The target is a bacterial phosphonate metabolism protein.

Target sequence: MRLALYAAPPADHPLAEKTALWLSNPPPLAGFSAETLHALTADPRHYGFHATLKAPFALAAGATPDLVIDAARRFALHRAAPPPLTLTVRALGPFLALVPPAPVPAIDALAAGCLRSFEPFRAPSDPADLARRRAAGLTPSQDAHLARWGYPYVLGDYRFHMTLSGPLIDADRREALSRALAEWLAPALAIPVSFRDLCVFGQDDRATPFSLVARLPFGG

Starting nanobody, numbered sequentially along the chain: EVQLVESGGGVVQPGGSLRLSCAASGFTISEDFMYWYRQAAGIERELIARINPAGITYYVDSVKGRFTISRDNSENTMYLQMNSLRAEDTGLYYCAKLADPDGTTGGLIWGQGTLVTVSS

Predicted complex (target, then binder):
């Protein structure tokens, strides 16, 4: 059992419907067939459409999902929702994602708060898992974060994003798809997204998808 | 240490078959997203097939119906069965995995590749 803290668009925002369609039954775009795009979206479809605030963690001894949910409810109750975010389609390495066009301090602070406040619930890292994650070629900062927090892409190395694709190595094809996706999503992206809830997601084991366990509204 | 080692490449006639293997060490393949990529001369690597942790497979149009991705979790090995091979299937075949099993920030880890040549 692992839990994660995520943000997700509210159901009434047009982005929720458009990204659900994109992930489940994408239309052909930019010379890509619908079948090729379905293959390219398989990975974000497995995770569900979300933004990570605190990456998946195993529960420490004596911690339970109910205790995490209670803590998440209290955490969210005492915080204002971040301001509505404008999101754009951009490449993150070989992947396409929605990102804010510039860093958003309120979101970075929210993620840092989640990281720090929920650390007591995190089980110590397994040495095999640490070795597995280090295979990515971490910077010294990312390596130190992995040792301290169990995940390397946190704090100064954190990047708010919502993944839209699996890897697409060809840079020209990735750029063409990025432009077509931006155009196709443009009406929804014109409306800033209010992330009104802290979401707790759970996974029974690493072979199973994450699923929503609780949505906890922010207080302010 | 994470390693991916491809094998099973060779020379085959058009219409023939090959089975590629990707032996994995340092992680459990059933817990990660696993991929087959192909690189023809003068072209960047292209995704051809994927198997996710739930065992769900996906194929690009050019190989669908001819190639089958599978895995044997007891041997920690992924396979690509390639049937009805064509000259355009010639290339270096790579297996790959996500470096970060929980996100996309870390990119991909690659094997060294195995050569498939389809020639008459």

Every structure and binding effect described here is computed rather than measured.

Candidate Phe33Arg with Tyr35His, both in the binder's CDR1, is evaluated. Predicted verdict: a large loss. Phe33 rests against target Asp43, His46 and Tyr47, while Tyr35 hydrogen-bonds to that aspartate and touches target Pro167. The variant cannot be placed reliably, so its contacts are unknown. Arginine might seem a good partner for Asp43, but disturbing both aromatic residues may cost more than the charge offers. The starting design remains the current lead.

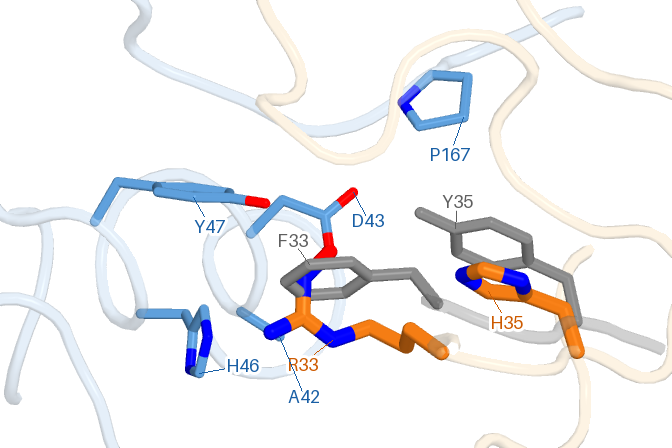
Phe33Arg and Tyr35His near target Asp43, His46, Tyr47 and Pro167, with old side chains gray, new ones orange and target residues blue. The close-ups each come from a single predicted structure, whose polar contacts are dashed; the text follows the consensus of the predictions, so the two can differ.

The predicted effect of Asp102Gly with Gly103Leu, in CDR3, is strongly negative. Asp102 forms salt bridges with target Arg2 and Arg133, whereas Gly103 only grazes target Tyr151. No dependable complex emerges. Removing the carboxylate between the arginines is a likely cause, though leucine could also restrict the loop.

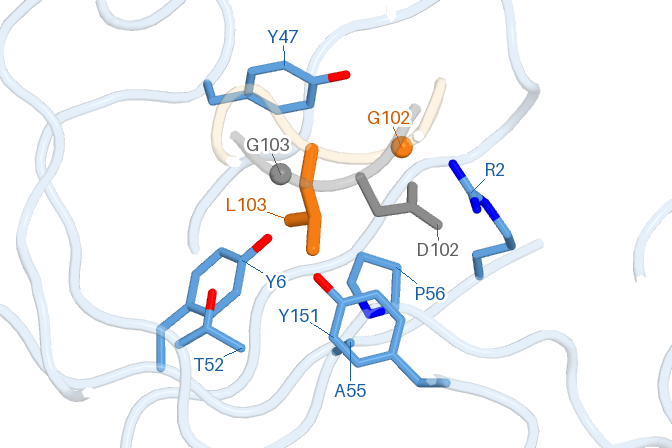
Asp102Gly and Gly103Leu near target Arg2, Pro56 and Tyr151.

With Phe33Tyr in CDR1 and Thr105Val in CDR3, modelled engagement with the target likely fades sharply. Both changes look conservative: one adds a hydroxyl to the ring beside target His46 and Tyr47, and the other swaps a hydroxyl for a methyl beside target Tyr153. Without a trustworthy pose, contacts cannot explain the loss.

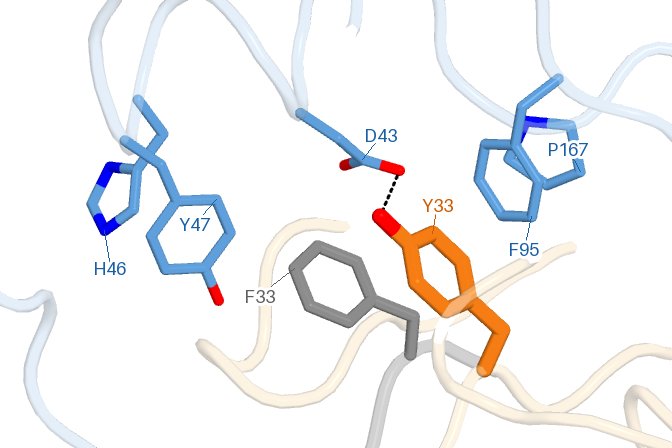
Phe33Tyr beside target Asp43, His46 and Tyr47.

It seems that Asp32Tyr, Asp100Leu and Thr104Trp, placed in the current lead, are very unfavorable to predicted binding. Asp32 in CDR1 pairs with target Arg132. In CDR3, Asp100 pairs with target Arg133 and hydrogen-bonds to target Tyr151, and Thr104 hydrogen-bonds to target Thr163. The candidate has no clear placement, perhaps because bulky, uncharged side chains cannot satisfy these polar partners.

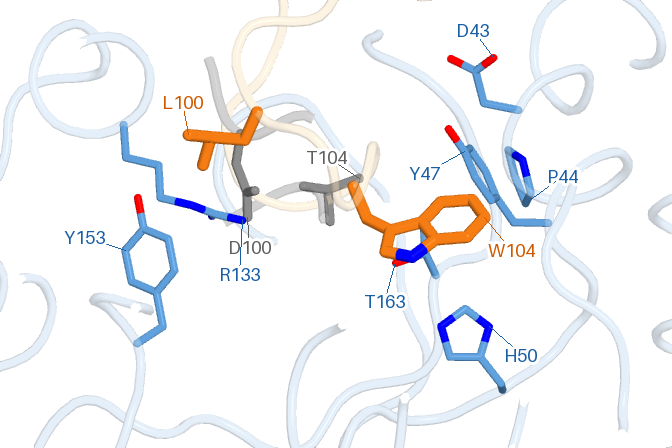
Thr104Trp and Asp100Leu near target Tyr47, Arg133, Tyr153 and Thr163.

The modelled interface after Pro53Phe in CDR2 and Asp102Gln in CDR3 is plausibly far less stable. Pro53 lies against target Ala207, where a phenyl ring may not fit. Glutamine can still form hydrogen bonds but lacks the charge that pairs with target Arg2 and Arg133. The new pose is uncertain, and either change could be responsible.

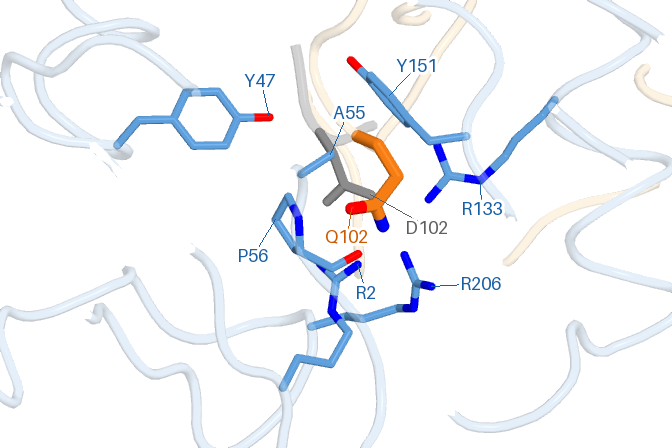
Asp102Gln, overlaid on the earlier design's pose, near target Arg2, Pro56 and Arg133.

Candidate Asp32Lys with Phe33Tyr, both in CDR1, is evaluated. Computed verdict: a large loss. Lysine puts a positive charge where Asp32 pairs with target Arg132, suggesting repulsion, although no reliable structure confirms it. Tyrosine at binder position 33 also appears in an earlier losing candidate and may share the blame.

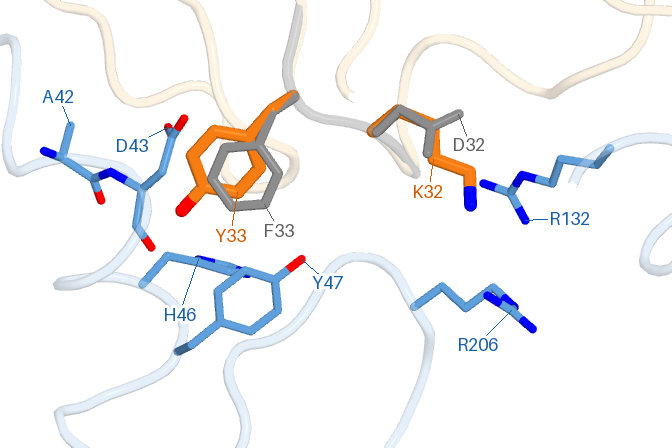
Asp32Lys and Phe33Tyr, overlaid on the earlier design's pose, near target Asp43, Tyr47 and Arg132.

The effect of Arg50Lys in CDR2 with Asp102Leu and Gly107Lys in CDR3 on predicted binding is strongly negative. Arg50 forms a salt bridge with target Asp43, and Gly107 just brushes target Phe95. The new contacts are unresolved. Lysine preserves the charge at position 50, but leucine cannot preserve Asp102's salt bridges, making that acid a recurring suspect.

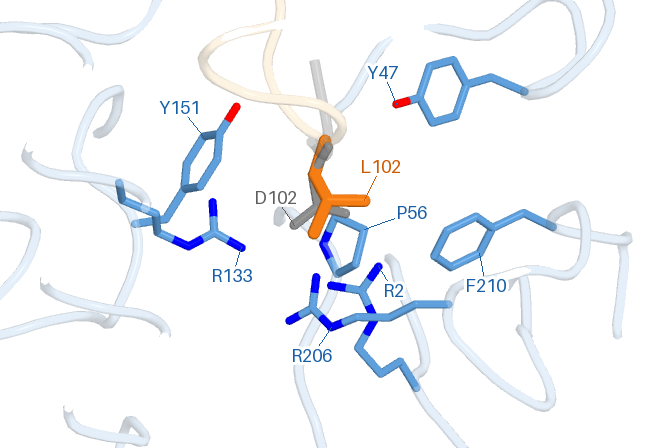
Asp102Leu, overlaid on the earlier design's pose, near target Arg2, Pro56 and Arg133.

With Phe33Val, Tyr58Asn and Gly106Glu, one in each CDR, modelled engagement likely intensifies greatly. Val33 keeps contact with target Asp43 but leaves target His46 and Tyr47. Asn58 stays against target Ala39 and Ala42, giving up target His38 and a hydrogen bond to target Arg45. Glu106 lies against target Tyr153, which glycine hardly reaches.

Elsewhere, the binder's own Arg45 and Leu47 gain contacts with target Ile169 and Leu40, respectively. Smaller side chains may let the nanobody settle better against the target's helical surface, but no single change can be credited. This candidate becomes the current lead.

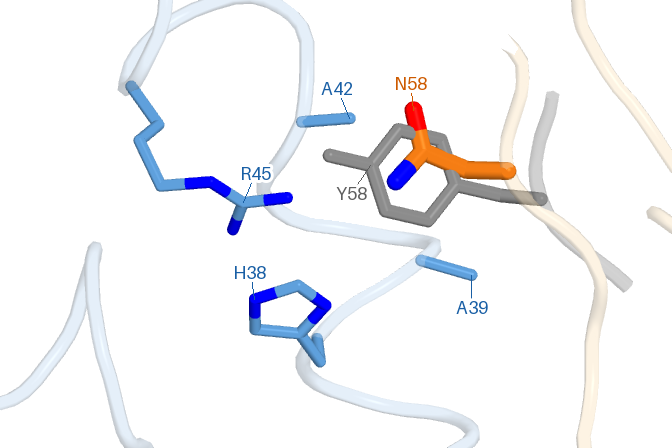
Tyr58Asn beside target His38, Ala39, Ala42 and Arg45.

Thr104Val and Gly107Met, placed in the current lead's CDR3, seem very unfavorable to predicted binding. Valine cannot make threonine's hydrogen bond to target Thr163, and it leaves target Phe95 for target Tyr151. Met107 meets target Ala136, whereas glycine skims target Pro94 and Phe95. Binder Thr105 also loses target Leu92 and His161, suggesting that the loop shifts away from a useful surface.

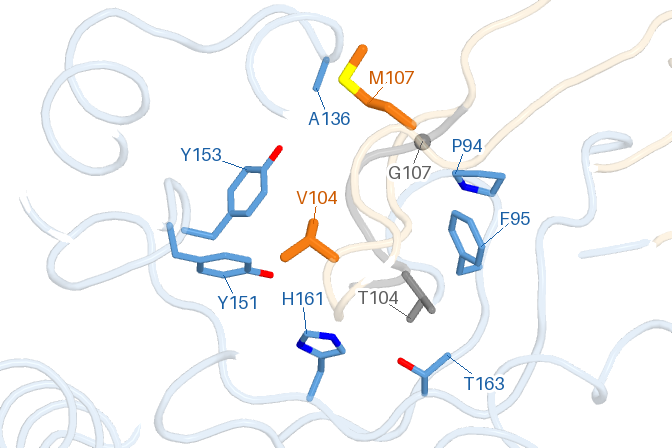
Thr104Val and Gly107Met near target Phe95, Ala136, Tyr151 and Thr163.

After Tyr59Ser in CDR2 and Gly107Met in CDR3, the computed interface is plausibly much less stable. Position 59 only grazes target Glu35 and Ala39 with either side chain. Met107 scarcely reaches target Ala136, and binder Thr104 trades target Phe95 and Thr163 for target Tyr151 and His161. Both methionine candidates rearrange the loop's contacts, so position 107 may need glycine's small size or flexibility.

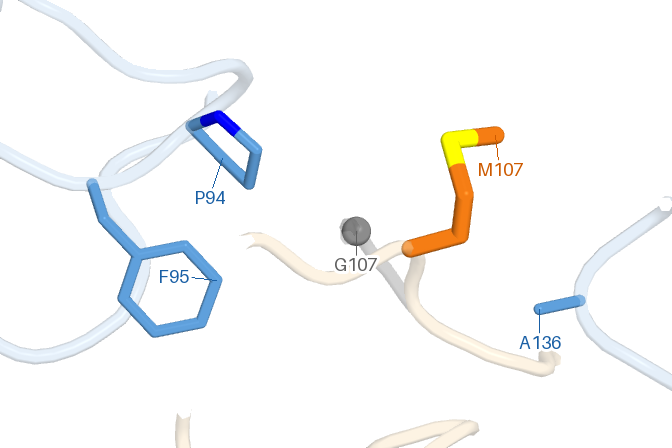
Gly107Met near target Pro94, Phe95 and Ala136.

Candidate Val33Phe in CDR1 with Ala99Lys and Glu106Pro in CDR3 is evaluated. Predicted verdict: a loss. Phenylalanine regains target His46 and Tyr47, but binder Arg50 loses its packing against target Asp43. Lys99 and Pro106 keep their predecessors' contacts with target Ala136 and Tyr153. The restored aromatic contacts are not enough, and a more positive CDR3 may be poorly suited to target Arg132 and Arg133.

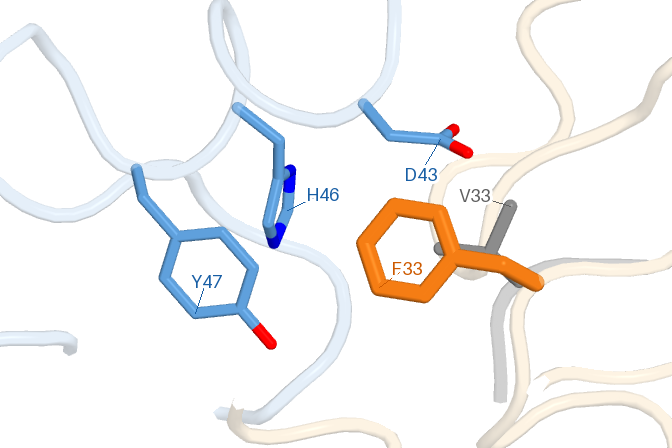
Val33Phe beside target Asp43, His46 and Tyr47.

The predicted effect of Glu31Asp in CDR1 with Thr105Pro in CDR3 is positive. The shorter Asp31 still touches target Arg206 but loses the salt bridges to it and to target Arg132. Pro105 keeps target Leu92 and His161 and adds target Phe95, while binder Thr104 switches its hydrogen bond from target Thr163 to target Tyr151. Proline's nonpolar ring may suit this largely hydrophobic patch and steady the loop. Both changes enter the current lead.

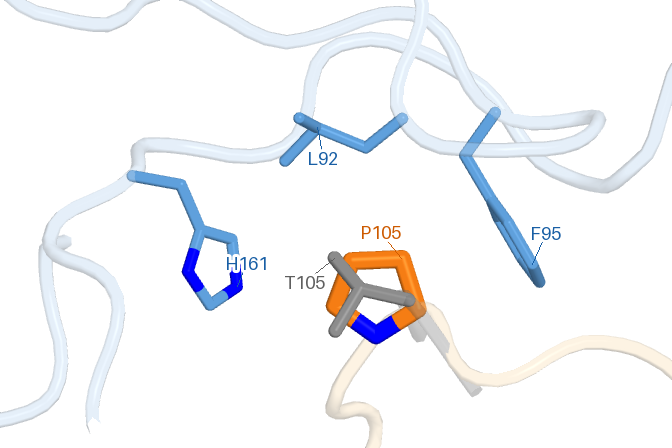
Thr105Pro beside target Leu92, Phe95 and His161.

With Val33Glu in CDR1 and Ala54Tyr in CDR2, predicted engagement likely fades sharply. Val33 touches target Asp43, so glutamate would bring like charges together. Ala54 lightly contacts target Ala207, and tyrosine may crowd that loop. Both readings are tentative because the candidate finds no convincing pose.

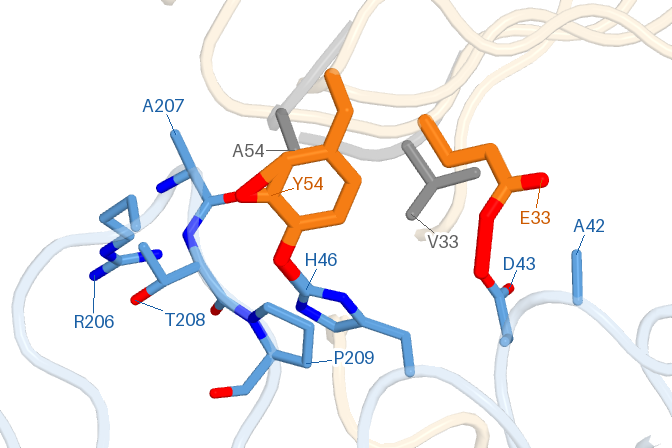
Val33Glu and Ala54Tyr near target Asp43, His46, Arg206 and Ala207.

It seems that Asp32Glu in CDR1 and Thr104Asn in CDR3, added to the current lead, are favorable to predicted binding. Glu32 keeps the salt bridge to target Arg132. Asn104 stays against target Tyr153 but lacks threonine's hydrogen bond to target Tyr151. The contacts do not explain the gain, though the longer acid might reach its partner more comfortably. Both changes are carried forward.

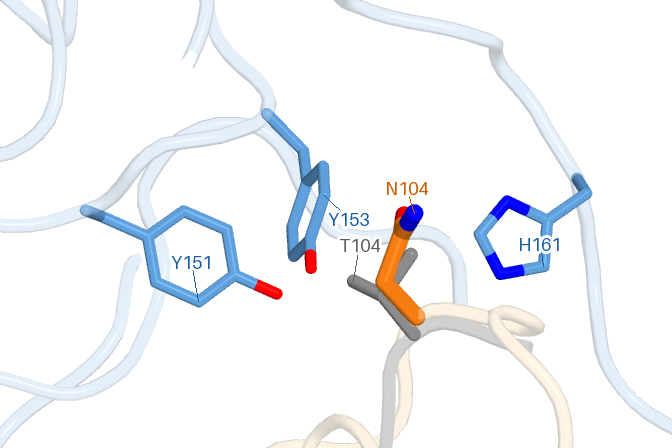
Thr104Asn near target Tyr151, Tyr153 and His161.

The modelled interface after Ala99Lys, Asn104Thr and Pro105Thr, all in CDR3, is plausibly less stable. Lys99 still touches target Ala136. Thr104 leaves target Tyr153 to contact target Phe95 and hydrogen-bond to target Thr163, while Thr105 lacks proline's contact with that phenylalanine. Losing the rigid ring or adding a positive charge may outweigh the recovered hydrogen bond. The current lead stands.

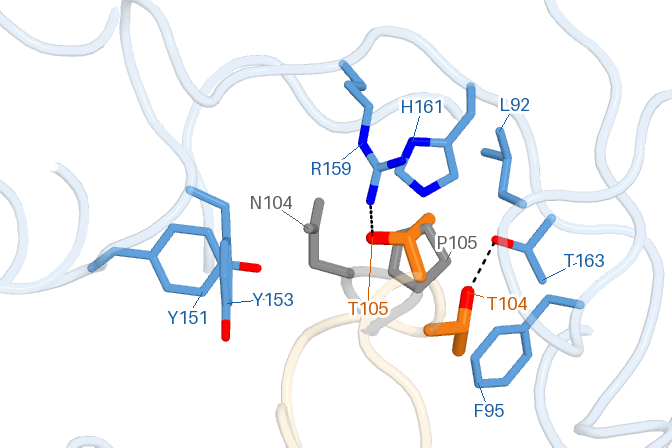
Asn104Thr and Pro105Thr near target Leu92, Phe95, Tyr153, His161 and Thr163.

The best design carries Glu31Asp, Asp32Glu, Phe33Val, Tyr58Asn, Thr104Asn, Thr105Pro and Gly106Glu, and is predicted to bind far better than the start.

Final sequence: EVQLVESGGGVVQPGGSLRLSCAASGFTISDEVMYWYRQAAGIERELIARINPAGITNYVDSVKGRFTISRDNSENTMYLQMNSLRAEDTGLYYCAKLADPDGNPEGLIWGQGTLVTVSS

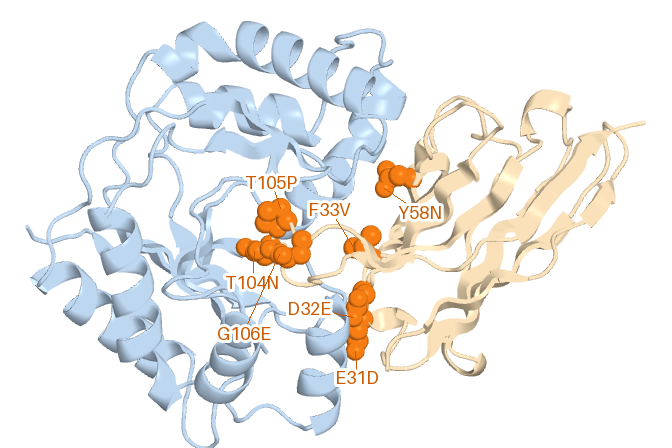
The final complex, with the target pale blue, the binder pale orange and side chains that differ from the start as orange spheres.

The predictions favor acids at binder positions 32, 100 and 102, facing target Arg132, Arg133 and Arg2. Around target Asp43, they favor a small nonpolar residue at binder position 33, alongside Tyr35's hydrogen bond and Arg50's salt bridge, with a compact asparagine at 58. In CDR3, the preferred combination sets polar Asn104 and Glu106 against target Tyr153, and Pro105 against target Leu92, Phe95 and His161. Binder Tyr37, Leu98, Leu108 and Trp110 cover target Pro167 and Ile169, although no candidate tests them.

The predictions argue against removing the acids that anchor the interface, or placing a large or charged residue at binder position 33, lysine at 99, or bulky side chains at 107. Since every candidate combines changes, these preferences are firmer as a set than at any single position.